# Mutating a nanobody against a DUF4160 domain protein

The target was a DUF4160 domain-containing protein from Cyanophyceae.

Target sequence: MPTIWREDGFEIRVNPNDHEPAHVHVFKSGGELKVQIQGDVSPLINWGMKDKDAAKACILVNKCRKQLLKAWEDIHG

Starting nanobody, numbered sequentially along the chain: QVQLVESGGGSVQAGGSLRLSCAASGRTSDDYLYAWFRQAPGKERENVAVIDGDGTRSYYAESVKGRFTISRDNAKNTVYLQMNSLKPEDTAVYYCAAVYMYGDDDDDSDDFDYWGQGTQVTVSS

Predicted complex (target, then binder):
Amino acid sequence: MPTIWREDGFEIRVNPNDHEPAHVHVFKSGGELKVQIQGDVSPLINWGMKDKDAAKACILVNKCRKQLLKAWEDIHG
Amino acid sequence: QVQLVESGGGSVQAGGSLRLSCAASGRTSDDYLYAWFRQAPGKERENVAVIDGDGTRSYYAESVKGRFTISRDNAKNTVYLQMNSLKPEDTAVYYCAAVYMYGDDDDDSDDFDYWGQGTQVTVSS
Repeated sequence: MPTIWREDGFEIRVNPNDHEPAHVHVFKSGGELKVQIQGDVSPLINWGMKDKDAAKACILVNKCRKQLLKAWEDIHG
Repeated sequence: QVQLVESGGGSVQAGGSLRLSCAASGRTSDDYLYAWFRQAPGKERENVAVIDGDGTRSYYAESVKGRFTISRDNAKNTVYLQMNSLKPEDTAVYYCAAVYMYGDDDDDSDDFDYWGQGTQVTVSS
């Protein structure tokens, strides 16, 4: 699962084997958050990410949404 | 230190609207994230919406997308939650919260830094 973005201690990855709708996996300090980027950004599944980190992660994903969508499209299609 | 005071809660019929306000005071800045959380009896607290400090970026829980809008008036240091098309499932105590966006990586707390006392929202069927 390649890392396509690093910022503020977060790593954002796109899984080549995942299916639509477009989404990313965000990692920090052993926690993982699955975040939808097709349309409006929203958290889908939280695997042990702290609430404050999840909020920061979603704002970061929102900031970088266009670049993350391009990476999704480059990997999947 | 930051103080947060919620207002605007109340009772409405399903399909109705309410607007919550969260007045922030003290050592506030544009570098805080502001959020609304809610907690229904017997359930865990859940994040409803988040907005960044300058009000340009926001996101929502899937359960409220298209019905709720978070916004911020930077001049008044006030965060709003416009709640439309309310459902009985939206009944909860709603809390405003804030966290410093650029804090150190040494995070030993799970929670947002500051919390309001909460405001009750009740939606009748």

All structures and binding effects described here were predicted by computation, not measured.

## 1. Asp105→Tyr

Asp105, in the nanobody's CDR3, only grazed the target's Lys28. After Asp105→Tyr, the binder was predicted to hold the target far more loosely than the starting design did. The candidate could not be placed reliably on the target, so its contacts offered no explanation, although a bulky ring may be hard to accommodate here. The starting design remained the template for further mutation.

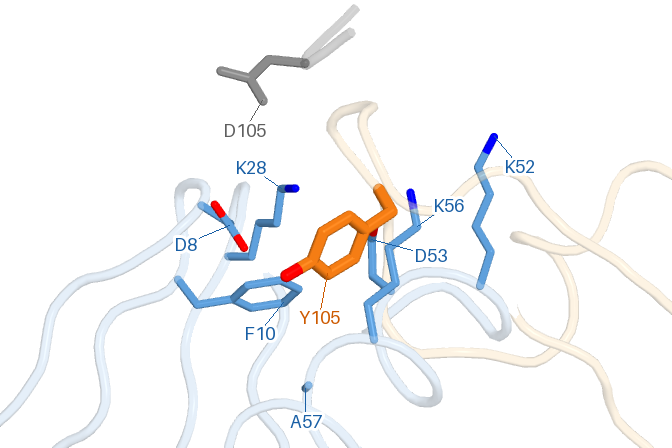
Asp105→Tyr overlaid on the template's pose near target Lys28, Lys52 and Asp53, with the old side chain gray, the new one orange and target residues blue. Each close-up shows one of several predicted models, with close polar atoms joined by dashes; the text counts only contacts that most of the models share.

## 2. Arg57→Tyr

Arg57, in CDR2, lay against the target's Asn62 and Lys63. For predicted binding, Arg57→Tyr was beneficial. The tyrosine hydrogen-bonded to the backbone of target Val41 and packed against that residue and the helical Cys58, Ile59 and Asn62. Elsewhere, binder Val50 and Tyr59 left target Ile59, and binder Ser58 lost its backbone hydrogen bond to target Asn62. A ring covering this largely nonpolar patch, with a hydroxyl to anchor it, probably outweighed those losses. The candidate became the template.

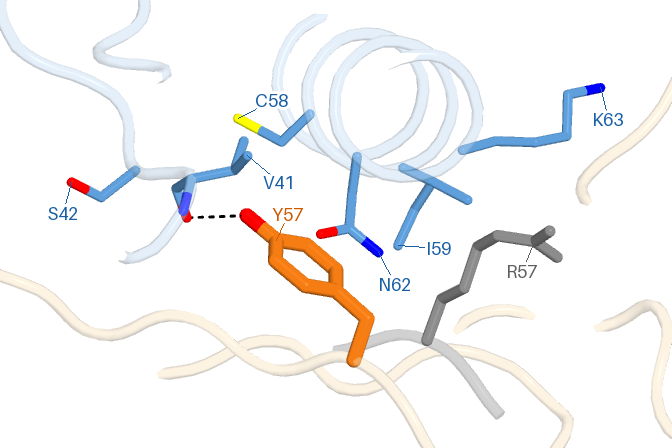
Arg57→Tyr among target Val41, Cys58, Ile59, Asn62 and Lys63.

## 3. Tyr59→Ile

Tyr59, also in CDR2, rested on the target's Pro43, Ala55 and Cys58 and hydrogen-bonded to the Ala55 backbone. The predicted outcome of Tyr59→Ile was a loss of affinity. Isoleucine still reached Pro43 and Cys58 but made neither interaction with Ala55, suggesting that hydrophobicity alone could not replace tyrosine's reach and hydroxyl. The template was kept.

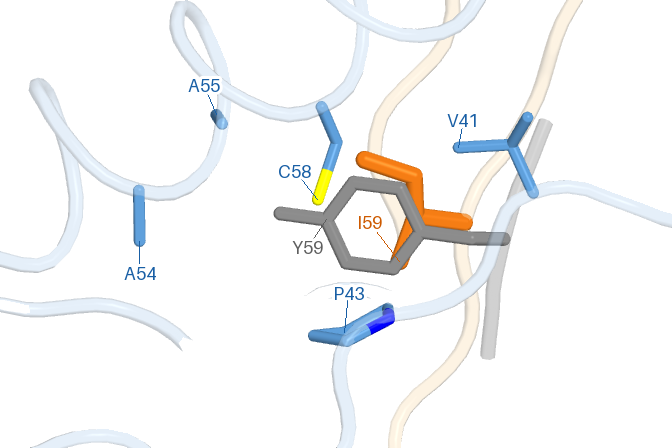
Tyr59→Ile beside target Pro43, Ala55 and Cys58.

## 4. Tyr57→Trp

The template's Tyr57 bridged target Val41 and the helix bearing Cys58, Ile59 and Asn62. The Tyr57→Trp variant was expected to bind much less strongly. Tryptophan kept the hydrogen bond and the helix contacts but no longer packed against Val41. Binder Val50 lost its packing on target Ala55, as did binder Tyr59 on Ala55 and Cys58. The larger ring probably unsettled its neighbors, a cost that a new salt bridge from binder Asp105 to target Lys52 did not repay. Tyr57 was retained.

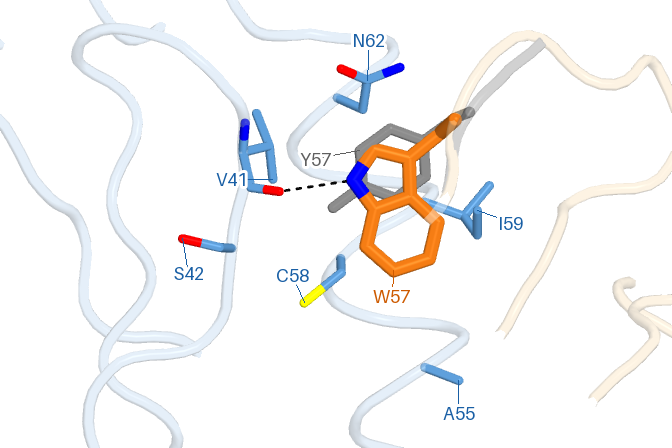
Tyr57→Trp with target Val41, Ala55, Cys58, Ile59 and Asn62.

## 5. Tyr59→Ser

The binder's Tyr59 spanned Pro43 on a target strand and Ala55 and Cys58 on the helix. After Tyr59→Ser, the modelled binder held on more loosely than the template. Serine merely brushed target Val41 and Pro43, although binder Asp107 gained a salt bridge to target Lys52. A hydroxyl on so short a side chain apparently could not reach Ala55, and the ring's packing was gone. The mutation was dropped.

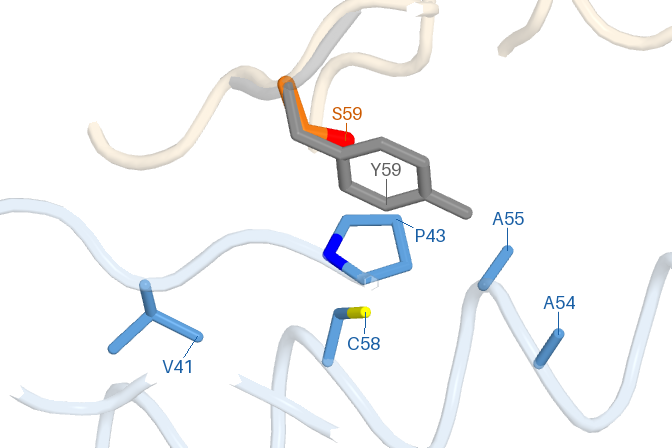
Tyr59→Ser near target Val41, Pro43, Ala55 and Cys58.

## 6. Ser109→Tyr

Ser109, in CDR3, made only glancing contact with the target's Lys50. Ser109→Tyr was computed to be beneficial for binding. The tyrosine formed no lasting contact with the target, so the contacts did not explain the gain. This candidate, carrying Tyr57 and Tyr109, became the template.

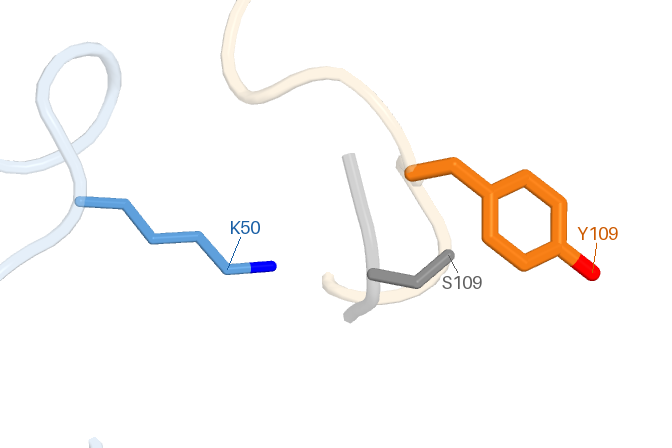
Ser109→Tyr with target Lys50.

## 7. Asp108→Ser

The neighboring CDR3 residue, Asp108, lightly touched the target's Lys50 and Lys52. For Asp108→Ser, the prediction was essentially no change in affinity. The serine's backbone hydrogen-bonded to Lys50. Either that bond offset the lost attraction between acid and lysines, or neither mattered much. The template kept Asp108.

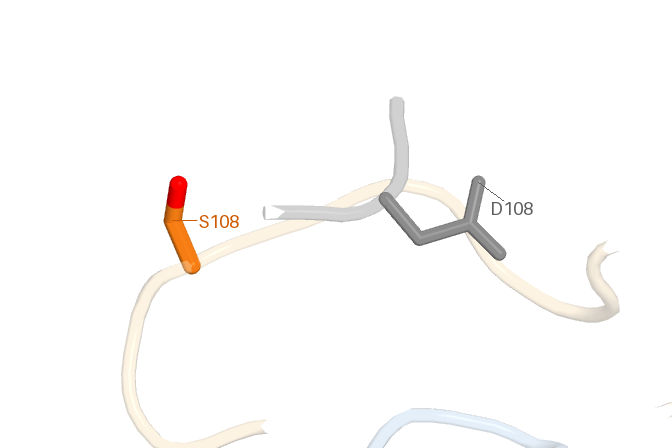
Asp108→Ser, with the old binder overlaid on the new pose and no target residue close enough to draw.

## 8. Leu33→Ile + Gly103→Ser + Asp105→Ser

Leu33, in CDR1, sat against the target's Ala55, Lys56 and Ile59. In CDR3, the Gly103 backbone hydrogen-bonded to target Lys56, and Asp105 grazed target Lys52. After the three mutations, the binder was predicted to hold the target more tightly than the template did.

Ile33 kept leucine's partners. Ser103 preserved the backbone bond and added a side-chain hydrogen bond to Lys56, while the Ser105 backbone bonded to Lys52. Target Lys56 also gained packing from binder Met101 and lost a bond to the binder's Tyr100 backbone. Small polar residues may have fitted the loop more closely around the lysines, but no single mutation could be credited. All three entered the template.

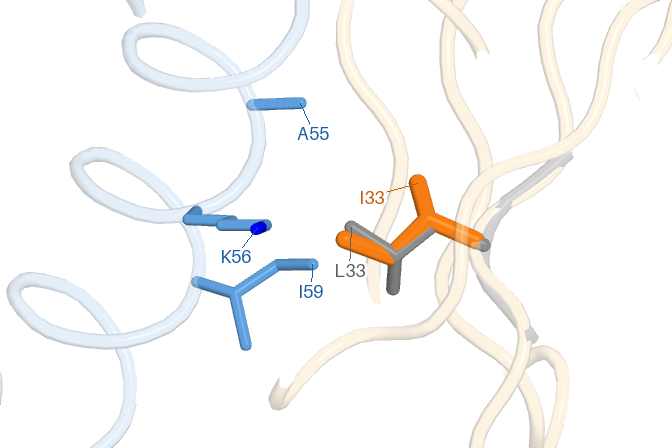
Leu33→Ile against target Ala55, Lys56 and Ile59.

## 9. Tyr59→Leu

In the new template, Tyr59 still contacted target Pro43, Ala55 and Cys58. Tyr59→Leu was very harmful to predicted binding. Leucine lay against target Ser42, Pro43 and Cys58 but left Ala55. Binder Asp111 also lost its packing on target Lys50 and its hydrogen bonds to the backbone of target Asp51 and Lys52, although binder Tyr100 regained its bond to Lys56. Losing the anchor at Ala55 may thus have affected the fit as far away as CDR3. The template was unchanged.

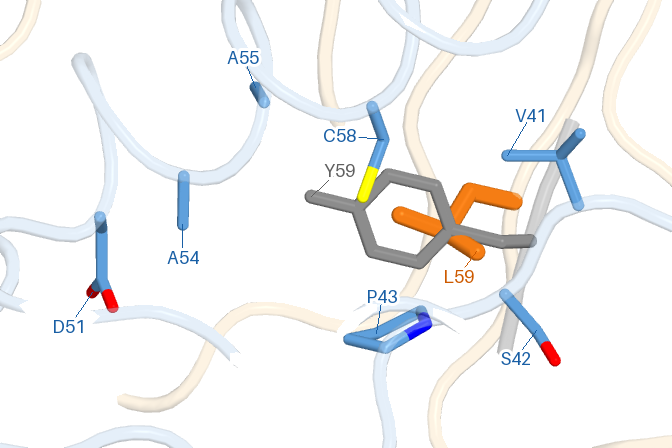
Tyr59→Leu beside target Ser42, Pro43, Ala55 and Cys58.

## 10. Thr56→Ser + Tyr100→Asp + Tyr102→Arg

Thr56 in CDR2 and Tyr102 in CDR3 had no persistent target partners, and Tyr100 only skimmed the target's Lys56. The predicted outcome of mutating all three was about the same affinity. Ser56 and Arg102 likewise found no partners, and Asp100 stayed at the margin of Lys56. These side chains probably lay too far outside the interface to matter, and none of the mutations was carried forward.

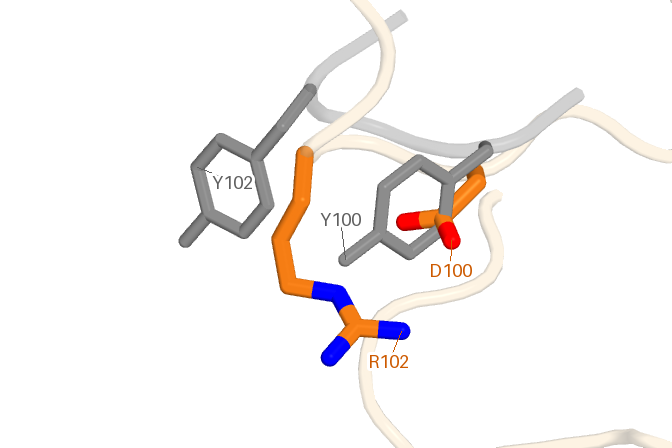
Tyr100→Asp + Tyr102→Arg, with no target residue near enough to show.

## 11. Tyr59→Trp

The binder's Tyr59 combined packing on target Pro43, Ala55 and Cys58 with a hydrogen bond to the Ala55 backbone. The Tyr59→Trp variant was predicted to bind far less strongly. Tryptophan touched Pro43 and Cys58 but, like isoleucine, serine and leucine, failed to engage Ala55. The site seemed to require tyrosine's particular shape and hydroxyl placement, which another aromatic ring did not supply. Tyr59 stayed.

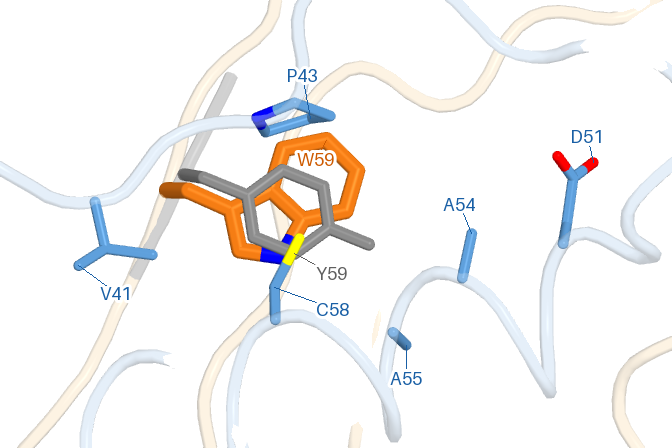
Tyr59→Trp with target Pro43, Ala55 and Cys58.

## 12. Tyr100→Asp

Tyr100, the CDR3 residue at the fringe of target Lys56, was next mutated alone. After Tyr100→Asp, the modelled binder held on about as tightly as the template. Aspartate also only brushed Lys56 and formed no salt bridge, suggesting that an opposite charge adds little when it is merely nearby. The mutation was not adopted.

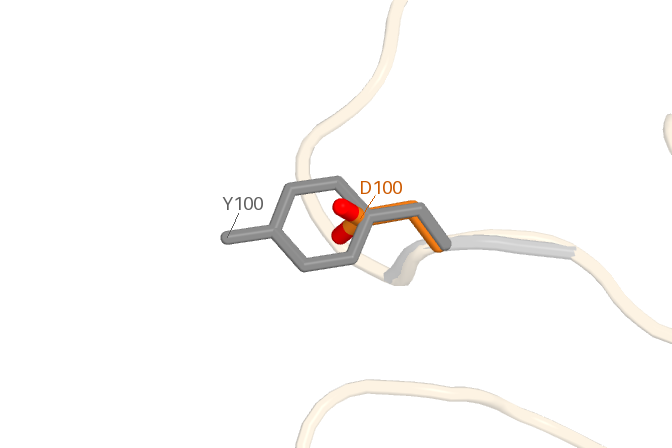
Tyr100→Asp, with no target residue within drawing range.

## 13. Tyr57→Ser + Val99→Leu + Ser105→Asp

Binder Tyr57 linked target Val41 to the helix. In CDR3, Val99 grazed target Lys52 and Lys56, and the Ser105 backbone bonded to Lys52. Together the mutations were computed to be very harmful to binding.

The binder shifted on the target. Ser57 hydrogen-bonded to target Asn62 and touched Lys63, Leu99 packed against Lys52 and Lys56, and Asp105 formed a salt bridge with target Lys28 while approaching the like-charged Asp53. Binder Ile33 lost target Lys56 and Ile59, and binder Tyr59 lost its bond to Ala55. Removing the Tyr57 ring plausibly let the binder slide, but this candidate could not separate the three effects. It was set aside.

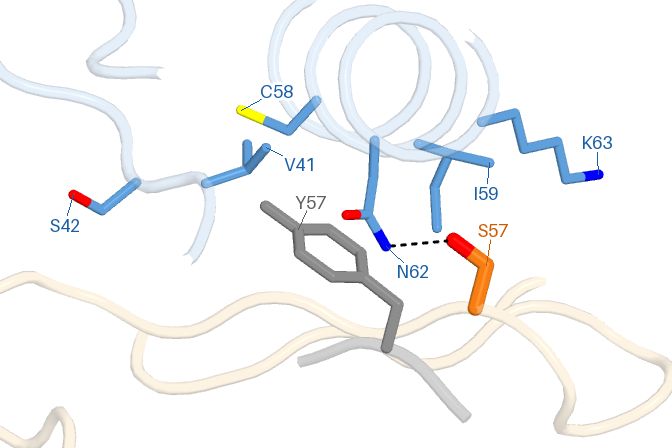
Tyr57→Ser near target Val41, Cys58, Ile59, Asn62 and Lys63.

## 14. Ile33→Leu + Met101→Glu + Ser103→Asn

These binder residues converged on target Lys56: Ile33 and Met101 packed against it and the nearby Ile59, while Ser103 hydrogen-bonded to it. Ile33 also touched target Ala55. The predicted outcome was a large loss of affinity.

Leu33 lacked the Ala55 contact, and Glu101 and Asn103 scarcely reached Lys56. The binder moved, and its Tyr57 left target Val41 and Cys58 for Lys63. Lysine has a long nonpolar stem, which may explain why methionine would suit this spot better than glutamate, though no mutation was tested alone. The template stood.

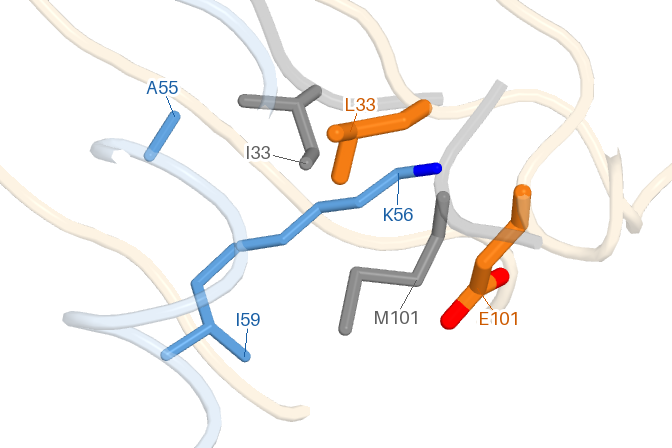
Ile33→Leu + Met101→Glu beside target Ala55, Lys56 and Ile59.

## 15. Tyr57→Asp

The binder's Tyr57 covered target Val41, Cys58, Ile59 and Asn62. The Tyr57→Asp variant was expected to bind much more weakly. No dependable arrangement of the complex emerged, so new contacts could not be assigned. A short, charged side chain would presumably be costly to bury on this mostly nonpolar surface. The mutation was discarded.

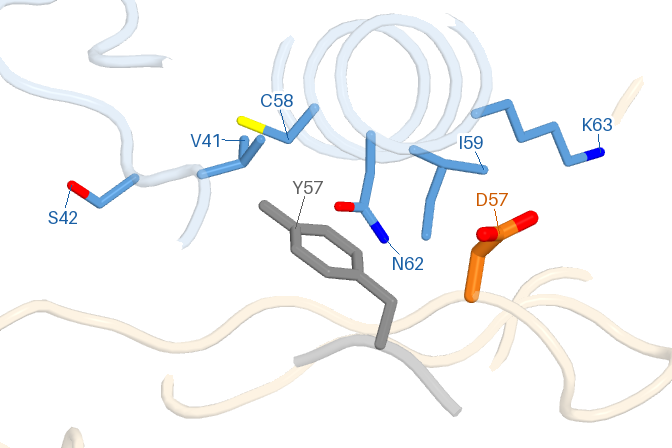
Tyr57→Asp with target Val41, Cys58, Ile59 and Asn62.

## 16. Tyr57→Ser

Binder Tyr57, with its helix contacts and its bond to the target's Val41 backbone, was now changed to serine alone. After Tyr57→Ser, the binder was predicted to hold on far more loosely than the template. Serine touched only target Ile59 and Lys63. The binder also lost contacts from Ile33 to target Ile59, from Met101 to target Lys56, and the bond from Tyr59 to target Ala55. Some contacts of the starting design returned, apparently without compensating. This mutation therefore sufficed for a large predicted loss like that of candidate 13, and Tyr57 was retained.

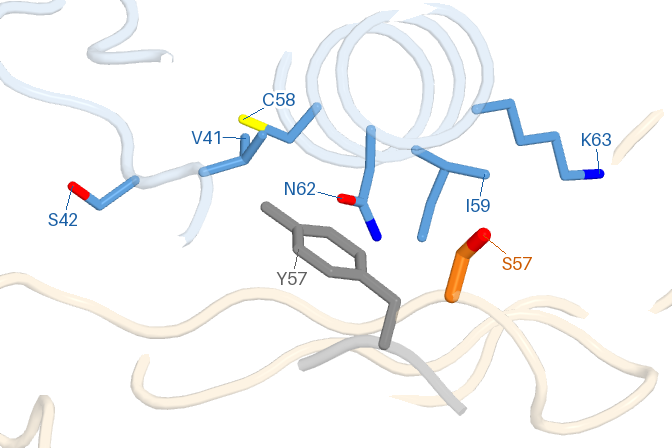
Tyr57→Ser beside target Val41, Cys58, Ile59 and Lys63.

## 17. Ser103→Asp + Asp111→Glu + Phe112→Asp

In CDR3, Ser103 bonded to target Lys56, and Phe112 lay against target Asp51 and Lys52. Asp111 nestled against target Lys50, Asp51 and Lys52, hydrogen-bonding to the backbone of Asp51 and Lys52 despite the like charge of Asp51. For predicted binding, the combination was harmful.

Asp103 kept only its backbone bond, and Glu111 and Asp112 had no stable target contact. New salt bridges from binder Asp110 and Asp113 to Lys52 did not make up the difference. Close fit probably mattered more here than added negative charge, although the individual effects were unresolved. The template was kept.

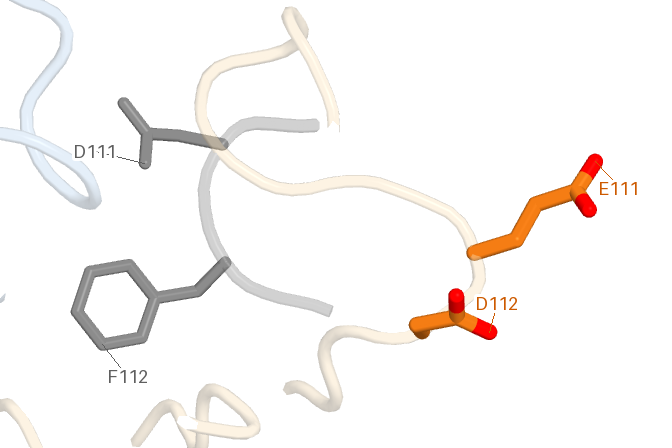
Asp111→Glu + Phe112→Asp, with the old binder overlaid on the new pose and no target residue close enough to draw.

## 18. Ser29→Asp

Ser29, in CDR1, had no regular contact with the target. The prediction for Ser29→Asp was no appreciable change in affinity. Aspartate found no partner either, although binder Ser105 gained a hydrogen bond to target Asp53. Position 29 appeared to lie outside the binding surface, and the template kept serine.

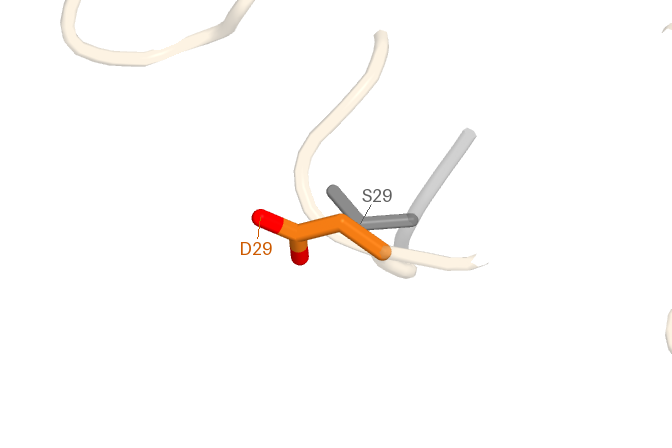
Ser29→Asp, with no target residue near enough to appear.

## 19. Asp106→Asn + Asp107→Trp + Asp111→Val

In CDR3, Asp106 and Asp107 lightly touched target Lys50, while Asp111 bonded to the backbone of target Asp51 and Lys52. The triple variant was predicted to bind far less strongly. Its position on the target was too uncertain to interpret. Valine cannot make aspartate's side-chain hydrogen bonds, which offered one possible cause, but the bulky tryptophan or the removal of three acids near lysines could also have contributed. None was carried forward.

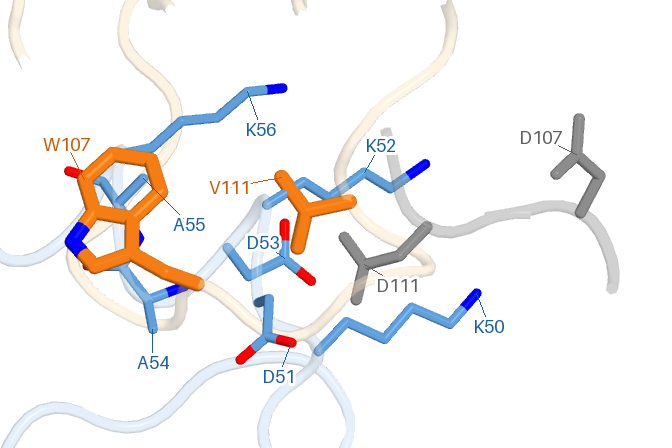
Asp111→Val + Asp107→Trp overlaid on the template's pose, with target Lys50, Asp51 and Lys52.

## The final design and what the target favors

The best design was candidate 8, which differed from the start by Leu33→Ile + Arg57→Tyr + Gly103→Ser + Asp105→Ser + Ser109→Tyr. It was predicted to bind far better than the starting nanobody, and its interface was modelled with confidence.

Final sequence: QVQLVESGGGSVQAGGSLRLSCAASGRTSDDYIYAWFRQAPGKERENVAVIDGDGTYSYYAESVKGRFTISRDNAKNTVYLQMNSLKPEDTAVYYCAAVYMYSDSDDDYDDFDYWGQGTQVTVSS

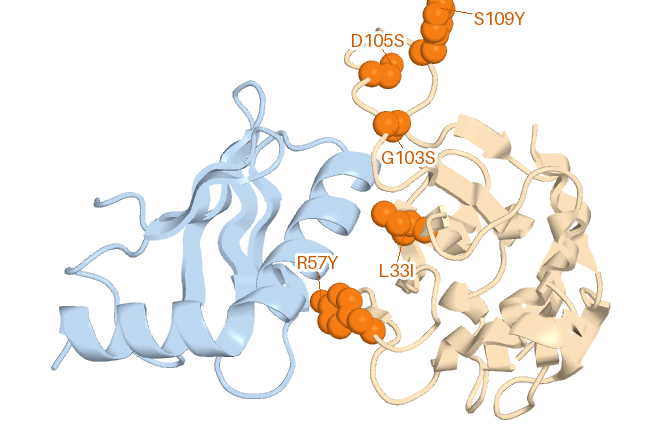
The final complex, with the target pale blue, the binder pale orange and the side chains that differ from the start as orange spheres.

The predictions favored a binder that covered the target's helical surface from Asp51 to Asn62, together with the adjoining Val41 and Pro43. The clearest preference was for tyrosine at binder positions 57 and 59. Each paired ring packing with a hydrogen bond to the target backbone, and every replacement tried lowered predicted affinity.

Other preferences rested mainly on combined mutations and were less certain. They included nonpolar side chains at binder positions 33 and 101 against target Lys56 and Ile59, and small polar residues at 103 and 105 beside target Lys56 and Lys52. Binder Asp111 and Phe112 were favored next to target Asp51 and Lys52. Tyrosine at binder position 109 helped on its own, for no reason evident in the contacts, while the mutations tried at 29, 56, 100, 102 and 108 made little difference.

The predictions argued against shrinking or enlarging either CDR2 tyrosine, placing a bulky ring at binder position 105, or trading well-packed side chains for acids simply because the target displays lysines.